# Single and combined edits to a minibinder against a (2Fe-2S)-binding protein

The target was a (2Fe-2S)-binding protein from a Planctomycetota bacterium, and the binder was a minibinder of 85 residues.

Target sequence: MPMIHVVDKDVSVNAPPGDAILFALWDNHVTITSICGGNCSCGACNIEVLEGMENLPPISDDEAKVLSRIKRQGPNIRLACQSIPTGDVTIRIVPED

Starting design: GPSLAEVRRRLEEFAEKNPSLKNMARSGINMLDALGLDDEKDSEFLREIYDLAEKANAATSLDEKFDRLMEIRAAVRRYAEAREQ

Modelled complex:
């Protein structure tokens, strides 16, 4: 079962196959903001993927457009609601200053 | 009891009627599909999820609908964990 390691909150949670990171975090009471409810429109659930990017689906045009609109672009930046892990991932929710 | 196909249909109906919860519900359906459930062997679990889906569809407020969906997701998660052991 894939594990999500959240370094900035010092927790790890399971994501059963098929589940997106956003909802796995909510199920385990890990704080992550989403205004749109995970519908790939608001971009509030953006995260930095530190390890395991190969375990996430390829970024879609829709996800990339949202990240561009909120000016949160980078090779390791994803939306948690669109990130469905097939293996372990390590993420940071709150951006580093 | 309800089949996996019937349970999925009720959850898909919920997702279509509730755009603000659509992706969260679809993620729950994806978890169900990943379990490789059998209509006969997993009939009690499928009944449980079907009954929760009916409650979610009957709910009138967004907060109640969200809570029922969280209950569905928790039940699916527990079942997935139990089968992995």
């Amino acid at each position: 079962m894939p594990m999500i390691h959240v370094v900035d909150k010092d927790v790890s949670v399971n994501a059963p196959p098929g589940d997106a990171i956003l909802f796995a975090l909510w199920d385990n009471h890990v704080t992550i903001t989403s205004i749109c409810g995970g519908n790939c429109s608001c971009g509030a659930c953006n995260i930095e993927v530190l390890e395991g990017m190969e375990n996430l689906p390829p970024i879609s045009d829709d996800e990339a457009k949202v990240l561009s609109r909120i000016k949160r672009q980078g090779p390791n930046i994803r939306l948690a609601c669109q990130s469905i892990p097939t293996g372990d991932v390590t993420i940071r929710i709150v951006p580093e200053d | 009891g309800p089949s996996l196909a019937e349970v999925r249909r009720r959850l898909e109906e919920f997702a279509e009627k509730n755009p603000s919860l659509k992706n969260m519900a679809r993620s729950g359906i994806n978890m169900l599909d990943a379990l490789g459930l059998d209509d006969e062997k997993d009939s009690e679990f499928l009944r449980e999820i079907y009954d929760l889906a009916e409650k979610a569809n009957a709910a009138t407020s967004l907060d109640e609908k969200f809570d029922r969906l969280m209950e569905i997701r928790a039940a699916v998660r527990r079942y997935a964990e139990a089968r992995e052991q």

The structures and the judgements of binding given here were all computed, and no experiment stands behind them.

## Leucine in place of Asn23 and Met24

The first design carried two edits to neighbouring residues on the binder's helix 2, leucine in place of Asn23 and leucine in place of Met24. It was predicted to bind the target far more weakly than the starting design, which therefore remained the working design. Asn23 had lain against the target's Phe23, Gly38 and Asn39, with side-chain hydrogen bonds to the backbone of Gly38 and Cys81, while Met24 had rested on Phe23 and Trp26. The model could not place the edited binder reliably, so its new contacts cannot be read. Leucine cannot form hydrogen bonds through its side chain, but whether that loss or the change at Met24 mattered more is unresolved.

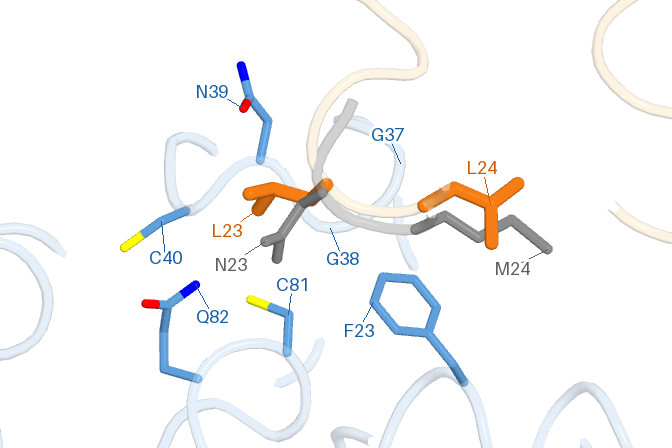
Leucine in place of Asn23 and Met24, with the old side chains in gray, the new ones in orange and the target's residues, among them Phe23, Gly38 and Asn39, in blue. In every panel, a dashed line is a polar contact in that particular model; the text follows the consensus of the predictions, so the two can differ.

## Aspartate in place of Ser27

The next edit put aspartate in place of Ser27, also on helix 2. In comparison to the working design, the binder carrying it showed a large predicted loss of affinity, and the edit was not kept. Ser27 had made hydrogen bonds to the target's Asp19 and to the backbone of Ala20, and had touched Phe23. No dependable position was found for the variant. A likely reason is charge: aspartate would bring a second negative group close to the target's Asp19, where serine is neutral.

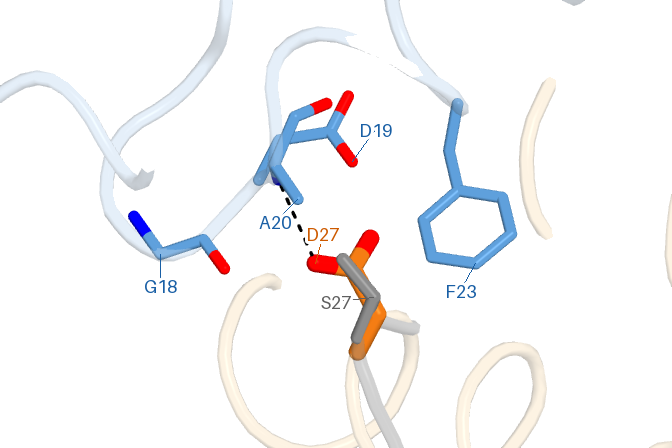
Aspartate in place of Ser27, drawn with the target's Gly18, Asp19, Ala20 and Phe23.

## Glutamine in place of Lys22, asparagine in place of Ser27 and histidine in place of Asn30

Three edits on helix 2 were then combined: glutamine in place of Lys22, asparagine in place of Ser27 and histidine in place of Asn30. Together they presumably made the binder inferior to the working design, which stayed unchanged. Lys22 had only grazed the target's Asn39, Ser27 had held its hydrogen bonds to Asp19 and Ala20, and Asn30 had lain against Gly18. The new complex was modelled without a trustworthy arrangement. The bulkier side chains may have fitted poorly beside this loop, but the three edits cannot be separated.

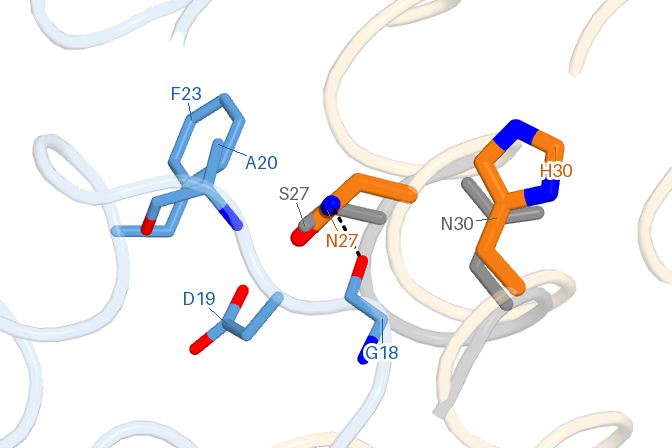
Asparagine in place of Ser27 and histidine in place of Asn30, near the target's Gly18, Asp19, Ala20 and Phe23.

## Glutamine in place of Arg77

Glutamine in place of Arg77 was a single edit on helix 4. The predicted affinity of this variant, set against the working design, came out far behind, and Arg77 was retained. The arginine had formed salt bridges with the target's Asp19 and Asp27, made a hydrogen bond to the backbone of Asn14 and rested on Pro16. The variant's own contacts could not be modelled with confidence. Glutamine is polar but uncharged, so the loss of a positive charge facing two aspartates probably contributed.

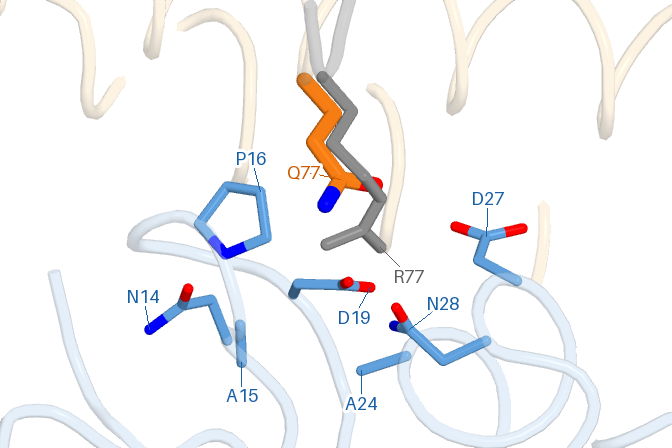
Glutamine in place of Arg77, with the target's Asn14, Pro16, Asp19 and Asp27 among the residues drawn.

## Arginine in place of Met24

This design placed arginine at position 24 of helix 2, in place of Met24. It was predicted to bind far more strongly than the starting design and became the new working design. Met24 had rested against the target's Phe23 and Trp26, and Arg24 kept both contacts. Elsewhere, the binder's Arg73 no longer touched Phe23. The listed contacts therefore do not account for so large a gain. One possible contribution is the new positive charge in the neighbourhood of the target's Asp27, although no salt bridge between the two was seen in this model.

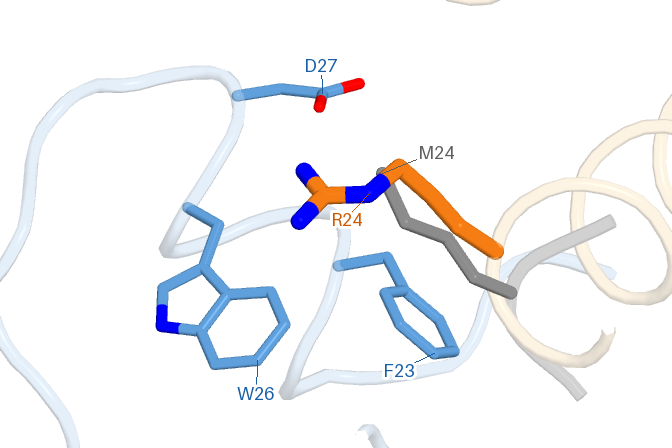
Arginine in place of Met24, beside the target's Phe23, Trp26 and Asp27.

## Methionine in place of Asn23 and leucine in place of Gly28

Two edits on helix 2 followed, methionine in place of Asn23 and leucine in place of Gly28. Compared with the working design, the pair showed a large predicted loss of affinity and was set aside. Asn23 now lay against the target's Phe23 and Gly38 and formed side-chain hydrogen bonds to the backbone of Gly37 and Gly38; Gly28 had no lasting contact with the target. The altered binder could not be positioned reliably. Leucine is much larger than glycine and may have disturbed the fit, but this design alone could not show which edit was responsible.

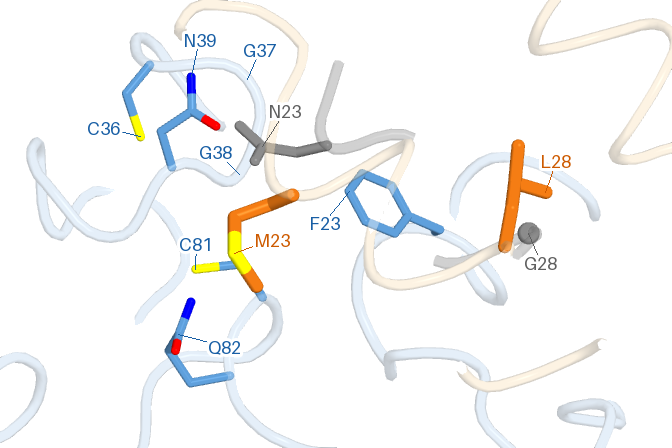
Methionine in place of Asn23 and leucine in place of Gly28, with the target's Phe23, Gly37, Gly38 and Asn39 among the residues drawn.

## Valine in place of Arg77

Position 77 on helix 4 was edited again, this time with valine in place of Arg77. In terms of binding the target, the edit presumably made the binder inferior to the working design, and it was not adopted. Val77 still touched the target's Pro16, but the salt bridges from Arg77 to Asp19 and Asp27 were gone. The binder's Arg24 gained a salt bridge with Asp27, which evidently did not make up the predicted deficit. As with glutamine, the missing positive charge is the plainest explanation.

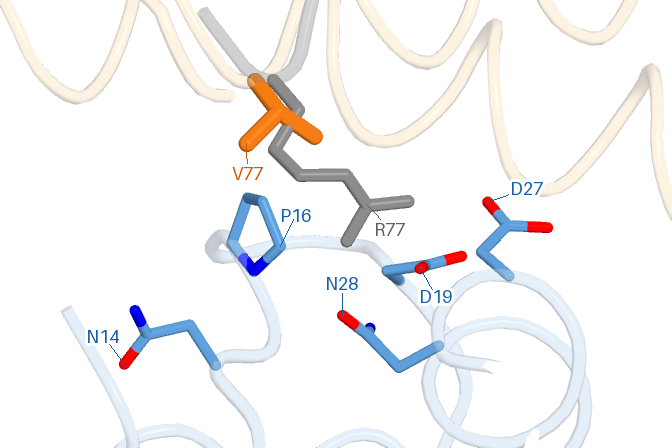
Valine in place of Arg77, with the target's Asn14, Pro16, Asp19, Asp27 and Asn28.

## Alanine in place of Asn23 and isoleucine in place of Glu84

The next design paired alanine in place of Asn23, on helix 2, with isoleucine in place of Glu84, near the end of helix 4. Its predicted affinity came out ahead of the working design, and both edits were carried forward. Ala23 kept contact with the target's Phe23 and Gly38 but gave up the side-chain hydrogen bonds to Gly37 and Gly38. Ile84 still lay against Met1, without the hydrogen bond that Glu84 had made to its backbone. A nonpolar side chain may suit Met1 better than a charged one, though the gain cannot be assigned to either edit.

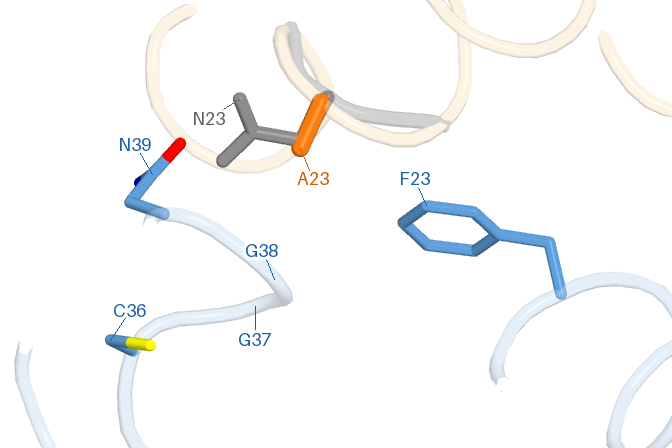
Alanine in place of Asn23, near the target's Phe23, Gly37, Gly38 and Asn39.

## Methionine in place of Ala23

Methionine in place of Ala23 was then tried alone. The variant was predicted to bind about as strongly as the working design, and alanine was kept. Met23 held the contacts with the target's Phe23 and Gly38 and added one with Asn39. The extra contact brought no clear predicted benefit. The result also suggests that methionine here was not the main fault in the earlier pairing with leucine at position 28, although the rest of the binder had changed slightly in between.

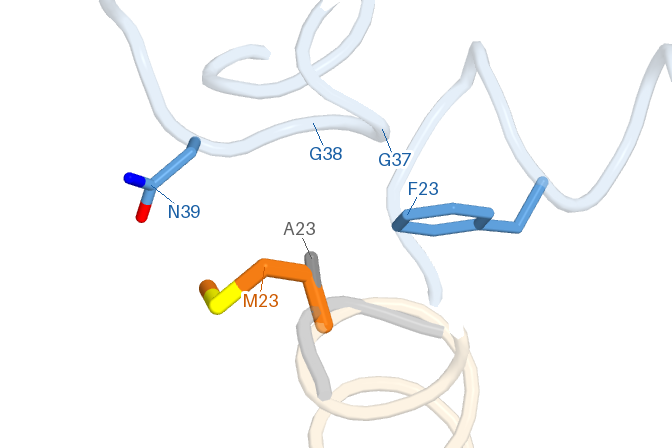
Methionine in place of Ala23, with the target's Phe23, Gly37, Gly38 and Asn39.

## Glycine in place of Ala23, glutamine in place of Met31 and isoleucine in place of Arg73

Three edits were combined here: glycine in place of Ala23 and glutamine in place of Met31, both on helix 2, and isoleucine in place of Arg73 on helix 4. The design showed a large predicted loss of affinity against the working design, which was left as it was. Gly23 lost the contacts with the target's Phe23 and Gly38, though its backbone formed a hydrogen bond to Asn39. Gln31 gave up Pro16 but made a hydrogen bond to Asp19. Ile73 had no steady contact, whereas Arg73 had bridged Asp19 and Asp27. Losing that charge probably hurt, but the edits were not tested apart.

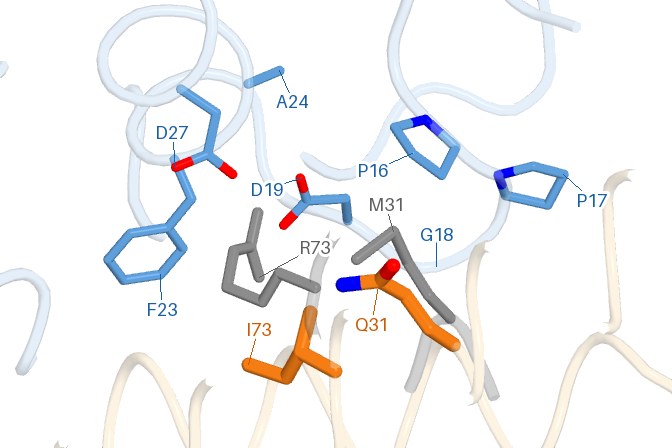
Glutamine in place of Met31 and isoleucine in place of Arg73, with the target's Pro16, Gly18, Asp19 and Asp27 among the residues drawn.

## Methionine in place of Phe66, leucine in place of Met70 and glutamate in place of Arg78

This design changed three residues of helix 4: methionine in place of Phe66, leucine in place of Met70 and glutamate in place of Arg78. Together they presumably made the binder superior to the working design, and all three were kept. None was a strong contact before or after; positions 66 and 78 did not steadily touch the target, and position 70 only brushed Asp27. The one recorded gain was a salt bridge from the binder's Arg24 to the target's Asp27. That may have helped, but the same bridge had also appeared in weaker designs, so the improvement remains only partly explained.

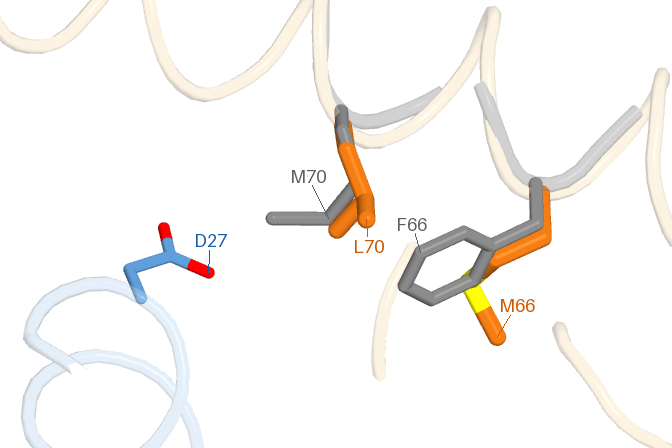
Leucine in place of Met70 and methionine in place of Phe66, drawn with the target's Asp27.

## Phenylalanine in place of Leu70, proline in place of Glu81 and valine in place of Ile84

Helix 4 was edited at three positions again, with phenylalanine in place of Leu70, proline in place of Glu81 and valine in place of Ile84. The predicted affinity came out behind that of the working design, and the edits were dropped. Phe70 made firmer contact with the target's Asp27, but the salt bridge from Arg24 to that residue disappeared. Pro81 still touched Met1, while Val84 left Met1 for Pro17. Proline often disturbs a helix and may have contributed, but the three effects cannot be told apart.

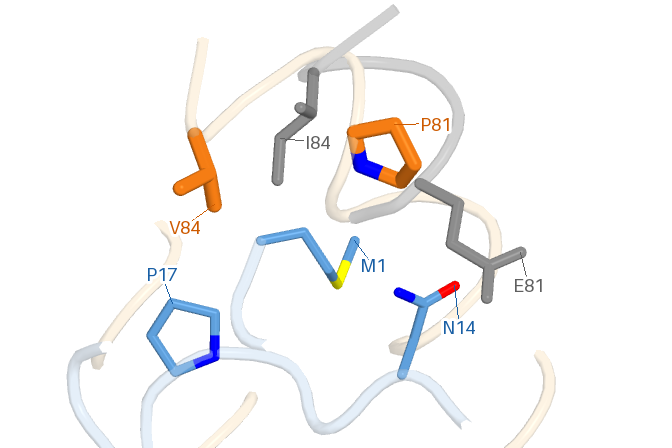
Proline in place of Glu81 and valine in place of Ile84, near the target's Met1, Asn14 and Pro17.

## Proline in place of Ala23, arginine in place of Ala34 and tyrosine in place of Arg73

The following design combined proline in place of Ala23 and arginine in place of Ala34, on helix 2, with tyrosine in place of Arg73 on helix 4. It was predicted to bind far more weakly than the working design, and none of the edits was retained. Ala23 had touched the target's Phe23 and Gly38, Ala34 had lain against Pro17, and Arg73 had bridged Asp19 and Asp27. No reliable arrangement emerged for the variant. Tyrosine lacks arginine's positive charge, a probable cost beside two aspartates, but the share of each edit is unknown.

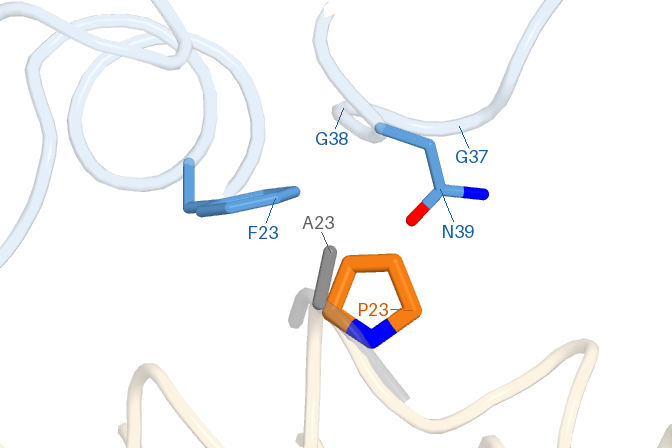
Proline in place of Ala23, laid onto the earlier design's pose beside the target's Phe23, Gly37, Gly38 and Asn39.

## Alanine in place of Glu16 and glutamate in place of Asp67

Alanine in place of Glu16, on helix 1, was joined with glutamate in place of Asp67 on helix 4. In comparison to the working design, the binder carrying both showed essentially no predicted change in affinity, and neither edit was taken up. Neither position had steady contact with the target before or after. Their distance from the interface fits the flat result, as does the modest nature of the change at position 67, where the negative charge was preserved.

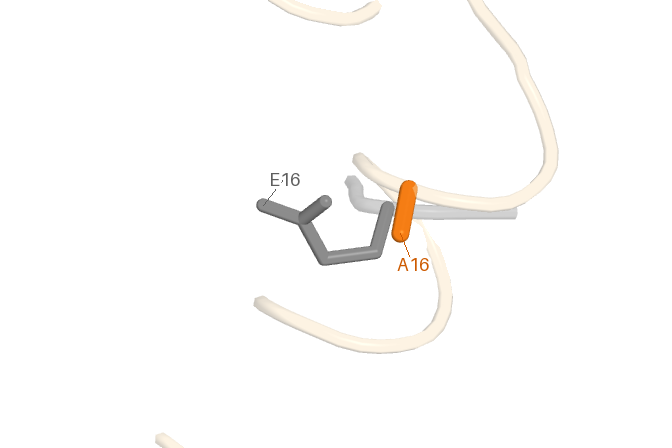
Alanine in place of Glu16, with no target residue close enough to be drawn.

## Alanine in place of Gly28 and glutamate in place of Asp67

Glutamate in place of Asp67 was tried again, now with alanine in place of Gly28 on helix 2. In terms of binding the target, the pair presumably left the binder on par with the working design, which was not altered. Neither residue steadily touched the target in either version. Alanine adds little bulk, so position 28 appears to tolerate a small side chain. The leucine tried there earlier was much larger, which may be why that design fared so differently.

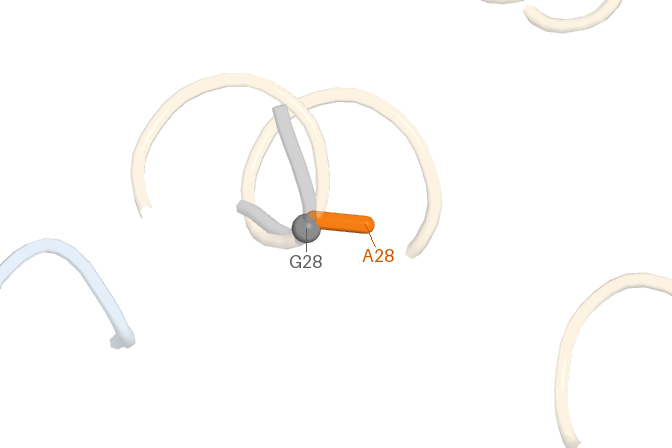
Alanine in place of Gly28, with no target residue near enough to be drawn.

## Glutamate in place of Arg24, valine in place of Ala80 and tyrosine in place of Glu81

Three edits were made together: glutamate in place of Arg24 on helix 2, and valine in place of Ala80 and tyrosine in place of Glu81 on helix 4. The predicted affinity fell far behind that of the working design, so the edits were discarded. Arg24 had lain against the target's Phe23 and Trp26 and bridged Asp27; Glu81 had touched Met1, and Ala80 had made only marginal contact. The variant's position was too uncertain to interpret. Glutamate would set a negative charge near Asp27, a plausible but unisolated cause.

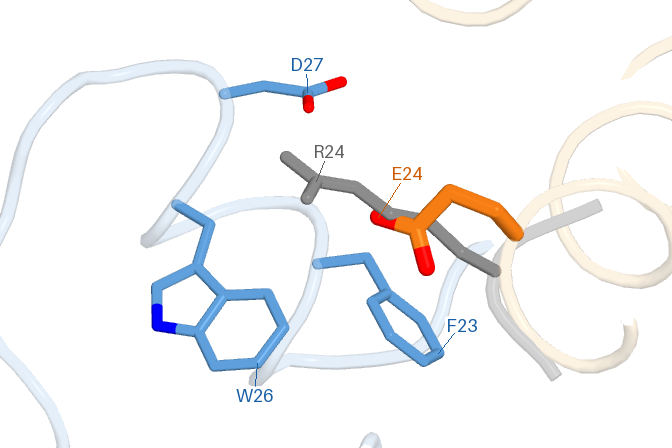
Glutamate in place of Arg24, laid onto the earlier design's pose beside the target's Phe23, Trp26 and Asp27.

## Alanine in place of Arg24 and glutamate in place of Arg73

The next design removed two arginines, with alanine in place of Arg24 on helix 2 and glutamate in place of Arg73 on helix 4. It was predicted to bind the target far less strongly than the working design, and both arginines stayed. Arg24 had bridged the target's Asp27, and Arg73 had bridged Asp19 and Asp27. The edited complex could not be modelled dependably. Losing two positive charges and adding a negative one beside these aspartates probably explains much of the drop, without showing which position counted for more.

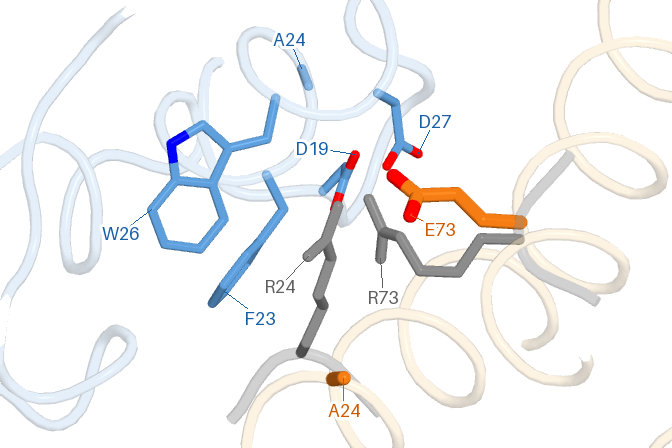
Glutamate in place of Arg73 and alanine in place of Arg24, laid onto the earlier design's pose with the target's Asp19, Phe23, Trp26 and Asp27 among the residues drawn.

## Histidine in place of Met31

The last design carried one edit on helix 2, histidine in place of Met31. In comparison to the working design, it showed a large predicted loss of affinity, and methionine was kept. Met31 had rested against the target's Pro16 and Asp19. The model gave no trustworthy view of His31. Histidine is more polar than methionine and may suit the contact with Pro16 less well.

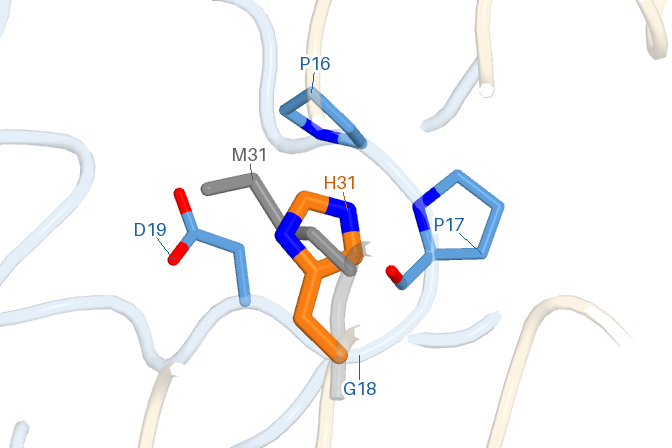
Histidine in place of Met31, with the target's Pro16, Pro17, Gly18 and Asp19.

## The final design

The best design overall was therefore the one carrying Ala23, Arg24, Met66, Leu70, Glu78 and Ile84, predicted to bind far more strongly than the starting design.

Final design: GPSLAEVRRRLEEFAEKNPSLKARARSGINMLDALGLDDEKDSEFLREIYDLAEKANAATSLDEKMDRLLEIRAAVREYAEARIQ

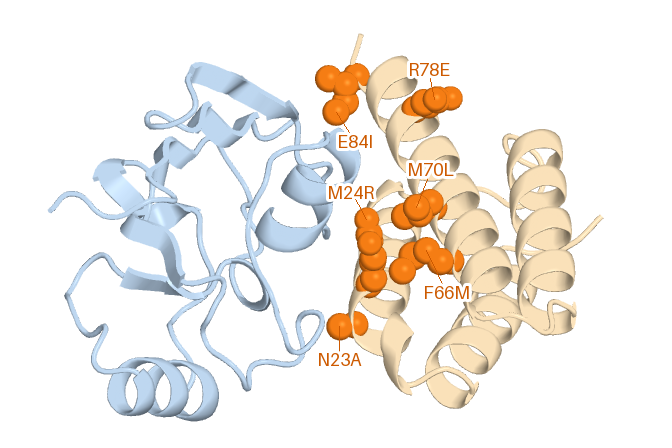
The whole final complex, with the target in pale blue, the binder in pale orange and the side chains that differ from the starting design as orange spheres.

## What this target wants from a binder

The predictions favored a binder that presents positive charge to the target's Asp19 and Asp27. Arginine at position 77 had the clearest support, since both glutamine and valine there, each tried alone, were predicted to be weaker. Arginine at position 24 brought a large predicted gain by itself. Arginine at position 73 also seemed important, but every replacement for it was tested alongside other edits.

Helix 2 needed more varied side chains. At position 27 the predictions favored a small, neutral serine that can form hydrogen bonds near Asp19 and Ala20; aspartate was clearly disfavored. At position 31 they favored methionine against Pro16 over histidine, and glutamine also fared badly, though in company. Position 23 accepted alanine or methionine about equally beside Phe23 and Gly38, so the hydrogen bonds of the original asparagine appeared dispensable. Glycine and proline there occurred only in weaker combinations.

Near Met1, isoleucine at position 84 belonged to an improved pair, but its own contribution was not isolated. Away from the contacts, small changes at positions 16, 28 and 67 made little predicted difference, while a bulky residue at position 28 remains suspect. Above all, the predictions advise against placing negative charge near Asp19 and Asp27, or giving up the arginines that face them.